Interviewer: The target is a DUF3284 domain-containing protein from Jeotgalibacillus, possibly just one domain of it: MGALNQTMVIERPIETVFNETIQMEKSPEIMDQVISVKKLTEGPIGEGTRYEEVRDLGGRKVQSELVVTEFEENQSYAVTSEQNGVKIKFRYTFREEGQNSTFVTFDGTITTEGFARSLFKGMIVRMISKEELFHLQKLKKYIESRTEDTHDENND

The starting minibinder is: EYDLNFDDPEIQWYFDIFMAAAKDAIRDGDEEEFRYDADPFIDEFGGDNPEIRRVVERLWEENFDN

Here is the predicted structure of the unmutated complex.
């Protein structure tokens, strides 16, 4: 199973939440262990977009390539990394909760190929689960801090 | 010294992940988690790479009072 399952209501319109969530190059500002993310492909973000991600794992820099494997505007977004027989997929879904509220789901899945690689699955699942435990809470905080200026009415 | 360099980048990738997991287990004082991670790693790679066992045993002795 190895799944991470989170849900969160983000108090912003769905277009805002979706467009912020897909900005993978902003991940270092959201997640403490992400050092950098660099877009490798030209053009707008969509299915097939690739990124180079570098993470700090216990003082060691680990590089991965991420591929956008699902992209449906304002509905779903997924990035997948596959390396050394380990496949990790993070999938988001988005639904309007109200005019200025978005319900977001986050699902993490980890699968392994080959006999030898299944021996390490438990270790990898446990490590990634700890790293992503508050993922949507951090995303919510990030998005709401950047766009929180429309509710104060100024009569001038 | 706990840093090891391997010619095979796949082994290096797994070693780096193991070291991160080991650091977490040590920080948590979780001796059973450390061994749960280390034993399969040694079983898979320790025959051809005997330095792996030496690093694991050293980490164990320094942090868990074998």
């Amino acid at each position: 199973m190895g799944a991470l399952n989170q849900t969160m209501v983000i108090e912003r319109p769905i277009e805002t939440v979706f467009n912020e969530t897909i900005q993978m190059e902003k991940s270092p500002e959201i997640m403490d262990q992400v050092i950098s993310v660099k877009k490798l492909t030209e053009g707008p973000i969509g299915e097939g977009t690739r990124y180079e991600e570098v993470r700090d794992l216990g003082g060691r820099k680990v590089q991965s390539e991420l591929v956008v494997t699902e992209f449906e505007e304002n509905q779903s977004y997924a990035v997948t990394s596959e390396q050394n027989g380990v496949k990790i997929k993070f999938r988001y879904t988005f639904r309007e909760e109200g005019q200025n509220s978005t319900f977001v789901t986050f699902d993490g899945t980890i699968t392994t190929e080959g006999f030898a690689r299944s021996l390490f699955k438990g270790m990898i699942v446990r490590m990634i689960s700890k790293e992503e435990l508050f993922h949507l809470q951090k995303l919510k905080k990030y998005i709401e801090s950047r766009t929180e200026d429309t509710h104060d009415e100024n009569n001038d | 010294e706990y840093d090891l360099n391997f010619d095979d980048p796949e082994i290096q990738w797994y070693f780096d992940i193991f070291m991160a997991a080991a650091k977490d287990a040590i920080r948590d004082g979780d001796e059973e988690e450390f061994r749960y991670d280390a034993d399969p790693f040694i079983d898979e790679f320790g025959g051809d790479n005997p330095e792996i066992r030496r690093v694991v045993e050293r980490l164990w002795e320094e942090n868990f009072d074998n």

Where do they meet?

Designer: Binder helices 1 and 2 cover a helical stretch of the target, where Leu119, Phe120, Met123 and Met127 offer nonpolar surface beside positively charged Arg117, Arg126 and Lys130. Helix 1 also reaches the target's strands and loops around Leu57, Arg60, Asn84 and Val86. All structures and binding effects here are computational predictions, with no experimental measurements involved.

Interviewer: What happens with D37P and F45L, both in helix 2?

Designer: Predicted affinity decreases, so the starting design remains the baseline. Pro37 still touches target Met123 but loses aspartate's salt bridge to target Arg126, and proline may also distort the helix. Leu45 keeps the contact with target Phe120.

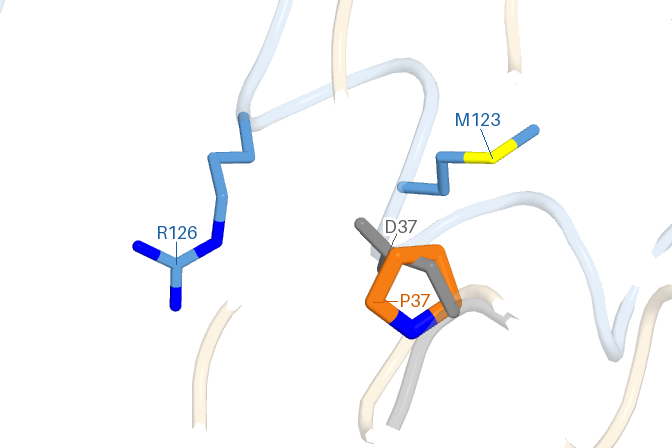
D37P beside target Met123 and Arg126, with the old side chain gray, the new one orange and target residues blue. In every panel, a dashed line is a polar contact in that particular model; the text follows the consensus of the predictions, so the two can differ.

Interviewer: And A21D with D28Y, in helix 1?

Designer: Predicted affinity is about the same, and neither is kept. Asp21 gains a salt bridge to target Arg126, while Tyr28 gives up one to target Lys130. The two may cancel.

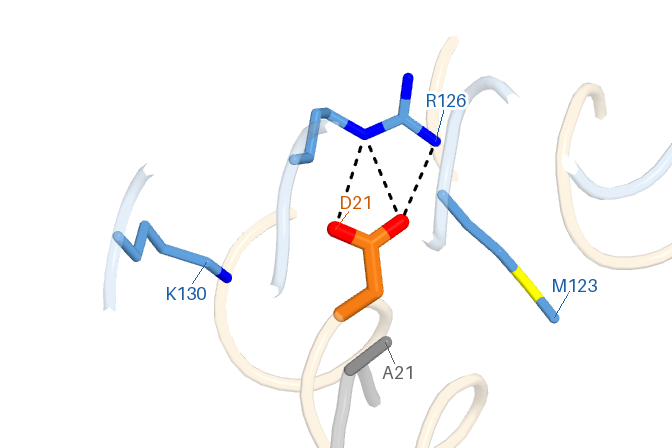
A21D with target Met123, Arg126 and Lys130.

Interviewer: What about E33D and P40F, in helix 2?

Designer: They are predicted to be tolerated, without displacing the baseline. The shorter Asp33 still pairs with target Arg126. Pro40 only grazes target Leu119 and Phe120, and phenylalanine settles against Leu119 alone.

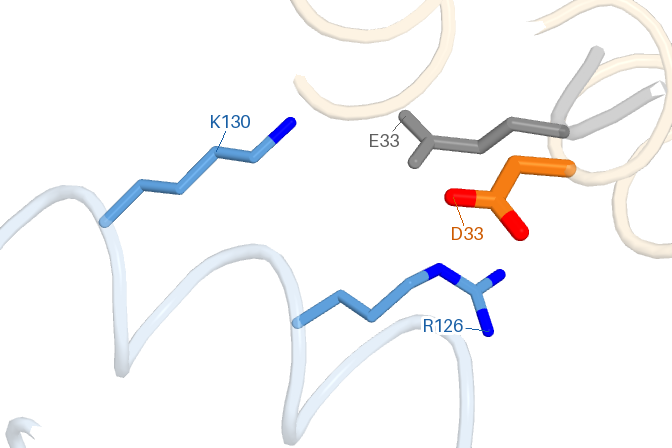
E33D with target Arg126 and Lys130.

Interviewer: How do D3E and Y14N fare?

Designer: They come out behind in the prediction and are dropped. No reliable bound arrangement emerges. In the baseline, loop residue Asp3 pairs with target Arg60, while Tyr14 in helix 1 hydrogen-bonds to the target's Asn84 backbone and Arg117, and rests against Phe120. Asparagine is probably too short to span those partners.

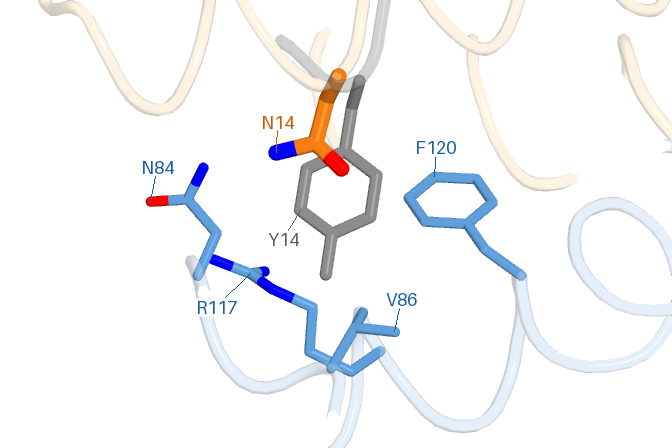
Y14N with target Asn84, Val86, Arg117 and Phe120.

Interviewer: Suppose D3E comes with Q12D instead?

Designer: Predicted affinity hardly moves, and the baseline stands. Glu3 loses the salt bridge to target Arg60, and Asp12 loses glutamine's faint contact with it. That bridge looks dispensable, which points to Y14N as the previous trial's problem.

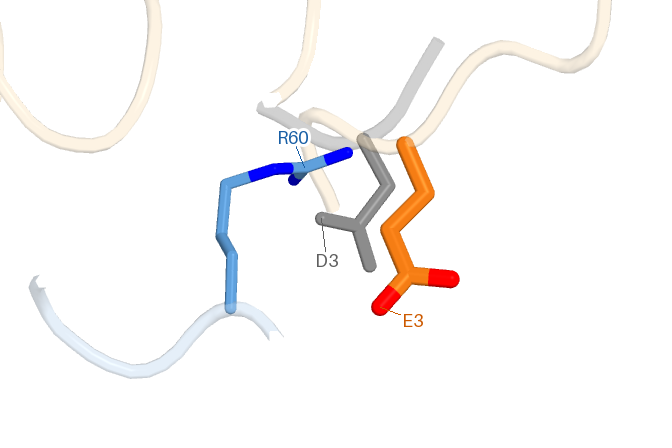
D3E with target Arg60.

Interviewer: What do Q12F and F18I do in helix 1?

Designer: They are predicted to be severely damaging and are discarded. The complex becomes too uncertain to read contacts from. Gln12 is peripheral, whereas Phe18 lies against target Met123, so losing that ring is the likelier cause.

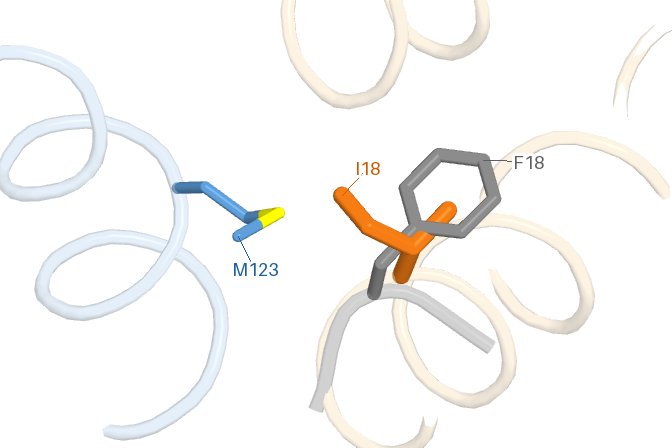
F18I with target Met123, the variant overlaid on the earlier design's pose.

Interviewer: And E33Q with P40I?

Designer: Predicted affinity is much higher, making this the new baseline. Gln33 stays against target Arg126 without the salt bridge. Ile40 engages both target Leu119 and Phe120, and binder Ile17 gains contact with target Met123. Better nonpolar packing and removing a helix proline are plausible reasons, though neither mutation is tested alone.

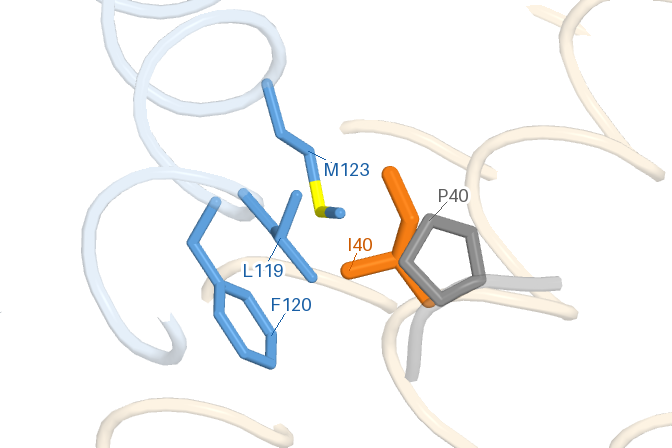
P40I with target Leu119, Phe120 and Met123.

Interviewer: What about W13Y and Y14V, neighbors in helix 1?

Designer: They come out far behind in the prediction, so both are dropped. Tyr13 keeps target Asn84 and Val86 but loses Gln83. Val14 retains only target Phe120, giving up both of tyrosine's hydrogen bonds and its packing against Asn84 and Arg117. Valine seems too small here.

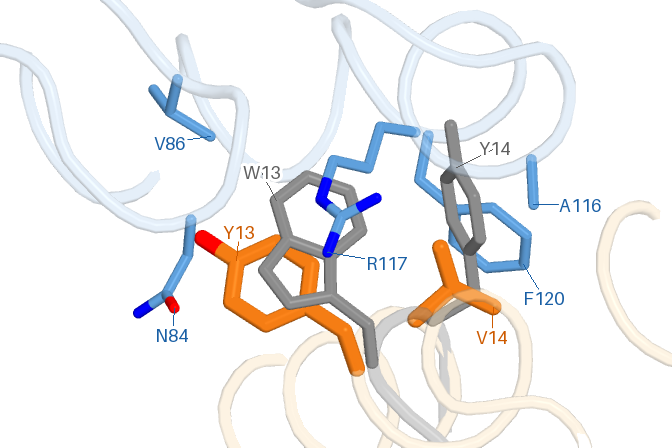
W13Y and Y14V with target Asn84, Val86, Arg117 and Phe120, the old binder overlaid on the new pose.

Interviewer: How about Q12Y, A20H and I40F together?

Designer: Predicted affinity falls sharply, and none is kept. Tyr12 makes no lasting contact, His20 adds target Met127 to alanine's contact with Leu57, and Phe40 holds target Leu119 but loses Phe120. Binder Tyr14 also loses its packing on target Asn84. The bulkier side chains may shift the fit, but no single culprit is established.

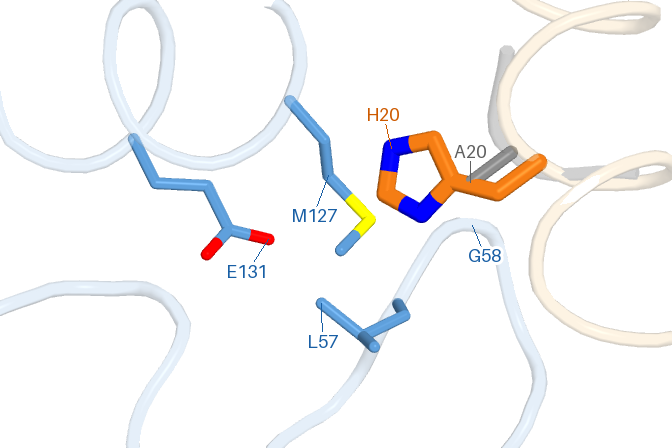
A20H with target Leu57, Gly58, Met127 and Glu131.

Interviewer: And D16L in helix 1 with E44V in helix 2?

Designer: The pair is predicted to be advantageous and joins the baseline. Leu16 lies along target Arg60 without aspartate's salt bridge. Val44 gives up a bridge to target Arg117 but adds Ala116 and Leu119 to its Phe120 contact. Binder Tyr14 trades its hydrogen bond to target Arg117 for contact with Val86. Nonpolar packing apparently outweighs these polar links.

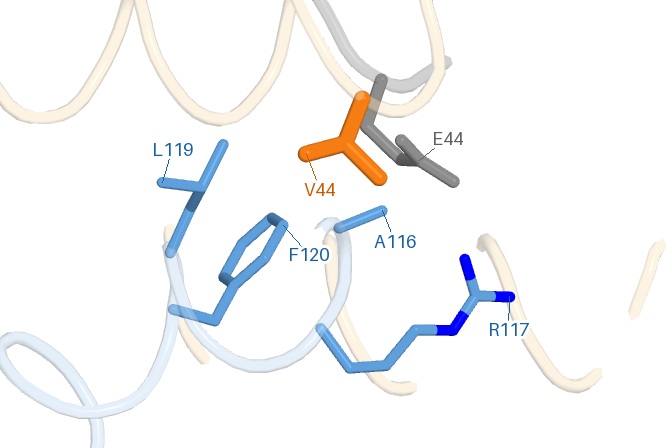
E44V with target Ala116, Arg117, Leu119 and Phe120.

Interviewer: What follows from Y14F and R27L?

Designer: Predicted affinity is essentially unchanged, as is the baseline. Phe14 loses the hydrogen bond to the target's Asn84 backbone but preserves all the packing, suggesting the ring matters more than the hydroxyl. Leu27 removes a positive charge near target Lys130, with no evident net benefit.

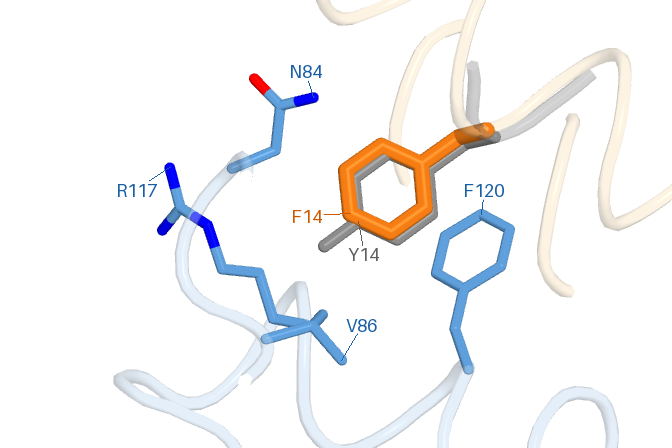
Y14F with target Asn84, Val86, Arg117 and Phe120.

Interviewer: What about E1K, I17N and K23L?

Designer: Predicted affinity is far lower, and they are set aside. No dependable binding pose is found. Glu1 has no steady target partner, and Lys23 hydrogen-bonds to the target's Gly58 backbone. Ile17 sits against target Met123, Ile124 and Met127, so putting polar asparagine there is the main suspect.

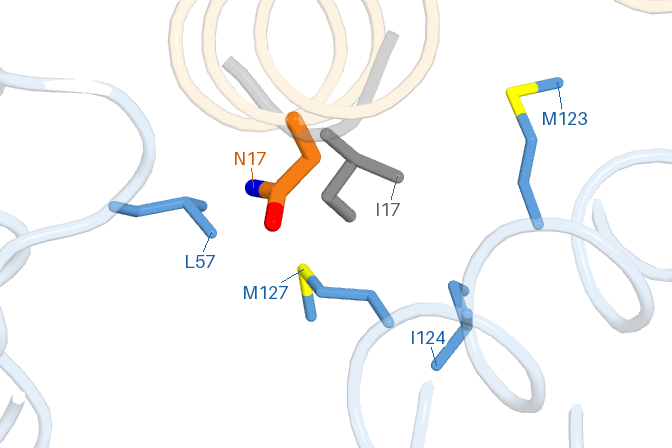
I17N with target Leu57, Met123, Ile124 and Met127, the variant overlaid on the earlier design's pose.

Interviewer: And E1L with Y14E?

Designer: This pair is predicted to be very damaging and is not kept. Position 1 stays away from the target. Glu14 forms a salt bridge with target Arg117 and still touches Phe120, but loses Asn84 and Val86. A charge pair seems a poor substitute for the ring.

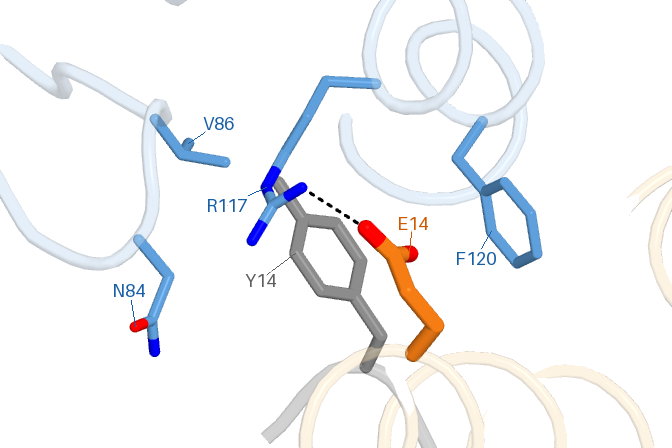
Y14E with target Asn84, Val86, Arg117 and Phe120.

Interviewer: How do K23R in helix 1 and F41V in helix 2 do?

Designer: They come out ahead in the prediction and are carried forward. Arg23 only brushes target Gly58, losing lysine's hydrogen bond, while the smaller Val41 still meets target Phe120. Target Leu57 switches from binder Ala20 to Leu16. These contacts do not clearly explain the gain.

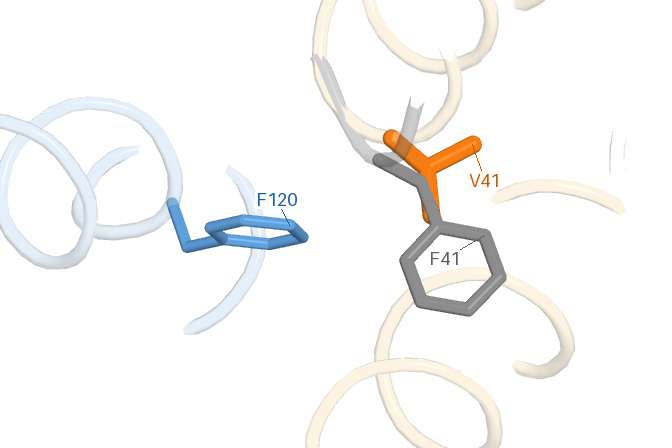
F41V with target Phe120.

Interviewer: What about Y14W and F18R?

Designer: Predicted affinity decreases steeply, and the baseline stays. The bound arrangement is unreliable. Tryptophan may be too large for tyrosine's place, or arginine may suit target Met123 poorly, bringing positive charge to an already positive region.

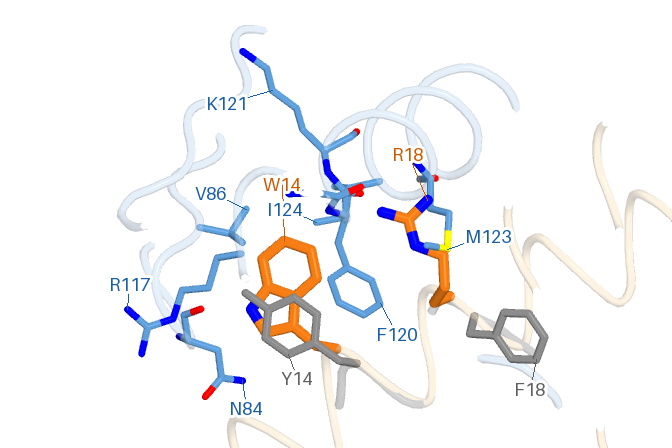
Y14W and F18R with target Asn84, Arg117, Phe120 and Met123, the variant overlaid on the earlier design's pose.

Interviewer: And N5D in the opening loop, with E61R in helix 3?

Designer: Both together are predicted to be tolerated, but are not adopted. Asp5 turns a hydrogen bond with target Arg60 into a salt bridge, perhaps worth little if exposed to water. Binder position 61 has no steady target contact either way.

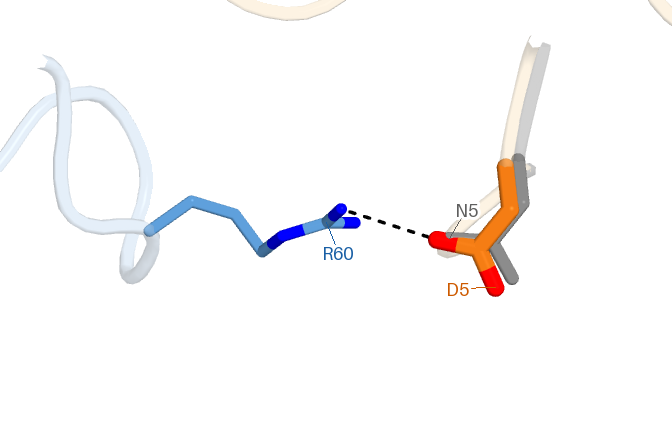
N5D with target Arg60.

Interviewer: What happens with W13F, A20N and F45Y?

Designer: Predicted affinity increases, and all three enter the baseline. Phe13 keeps target Asn84 and Val86 while releasing Gln83. Asn20 rests against target Leu57 and Met127, which alanine now only skims, though binder Leu16 loses Leu57. Tyr45 maintains the contact with target Phe120. Fuller packing at position 20 may help, but the credit cannot be separated.

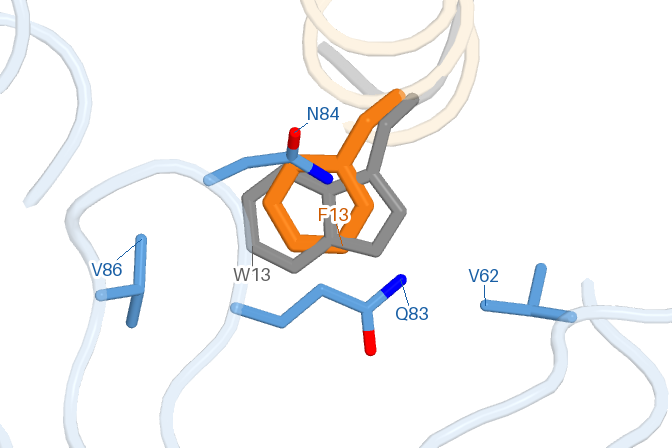
W13F with target Val62, Gln83, Asn84 and Val86.

Interviewer: Which design is best overall?

Designer: That one, which comes out far ahead of the start in the prediction, with a confidently modelled interface. It carries W13F, D16L, A20N, K23R, E33Q, P40I, F41V, E44V and F45Y: EYDLNFDDPEIQFYFLIFMNAARDAIRDGDEEQFRYDADIVIDVYGGDNPEIRRVVERLWEENFDN

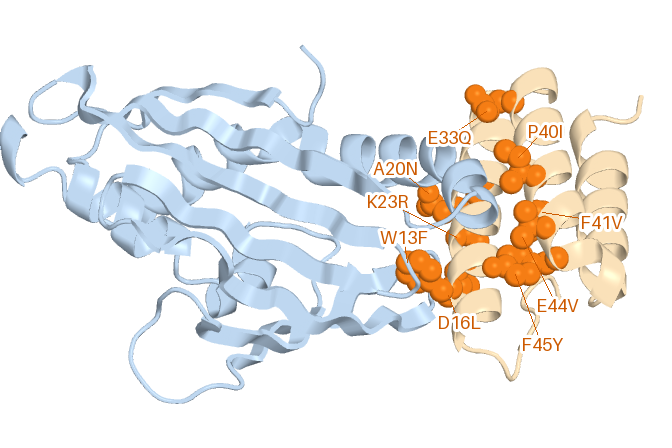
The final complex, with the target pale blue, the binder pale orange and side chains that differ from the start as orange spheres.

Interviewer: So what does this target want from a binder?

Designer: The predictions favor nonpolar coverage of its helical patch. In binder helix 1, that means tyrosine or phenylalanine at 14, between target Asn84 and Phe120, with isoleucine at 17 and phenylalanine at 18 against target Met123. An aromatic at 13 and leucine at 16 cover the target's neighboring loop and strands. In helix 2, compact branched side chains at 40, 41 and 44 and a ring at 45 surround target Phe120.

Salt bridges appear secondary, although Asp37 against target Arg126 seems worth keeping. The predictions argue against small or charged residues at 14, polar ones at 17, replacing Phe18, and proline at 37. Because mutations come in groups, each of these preferences is an inference.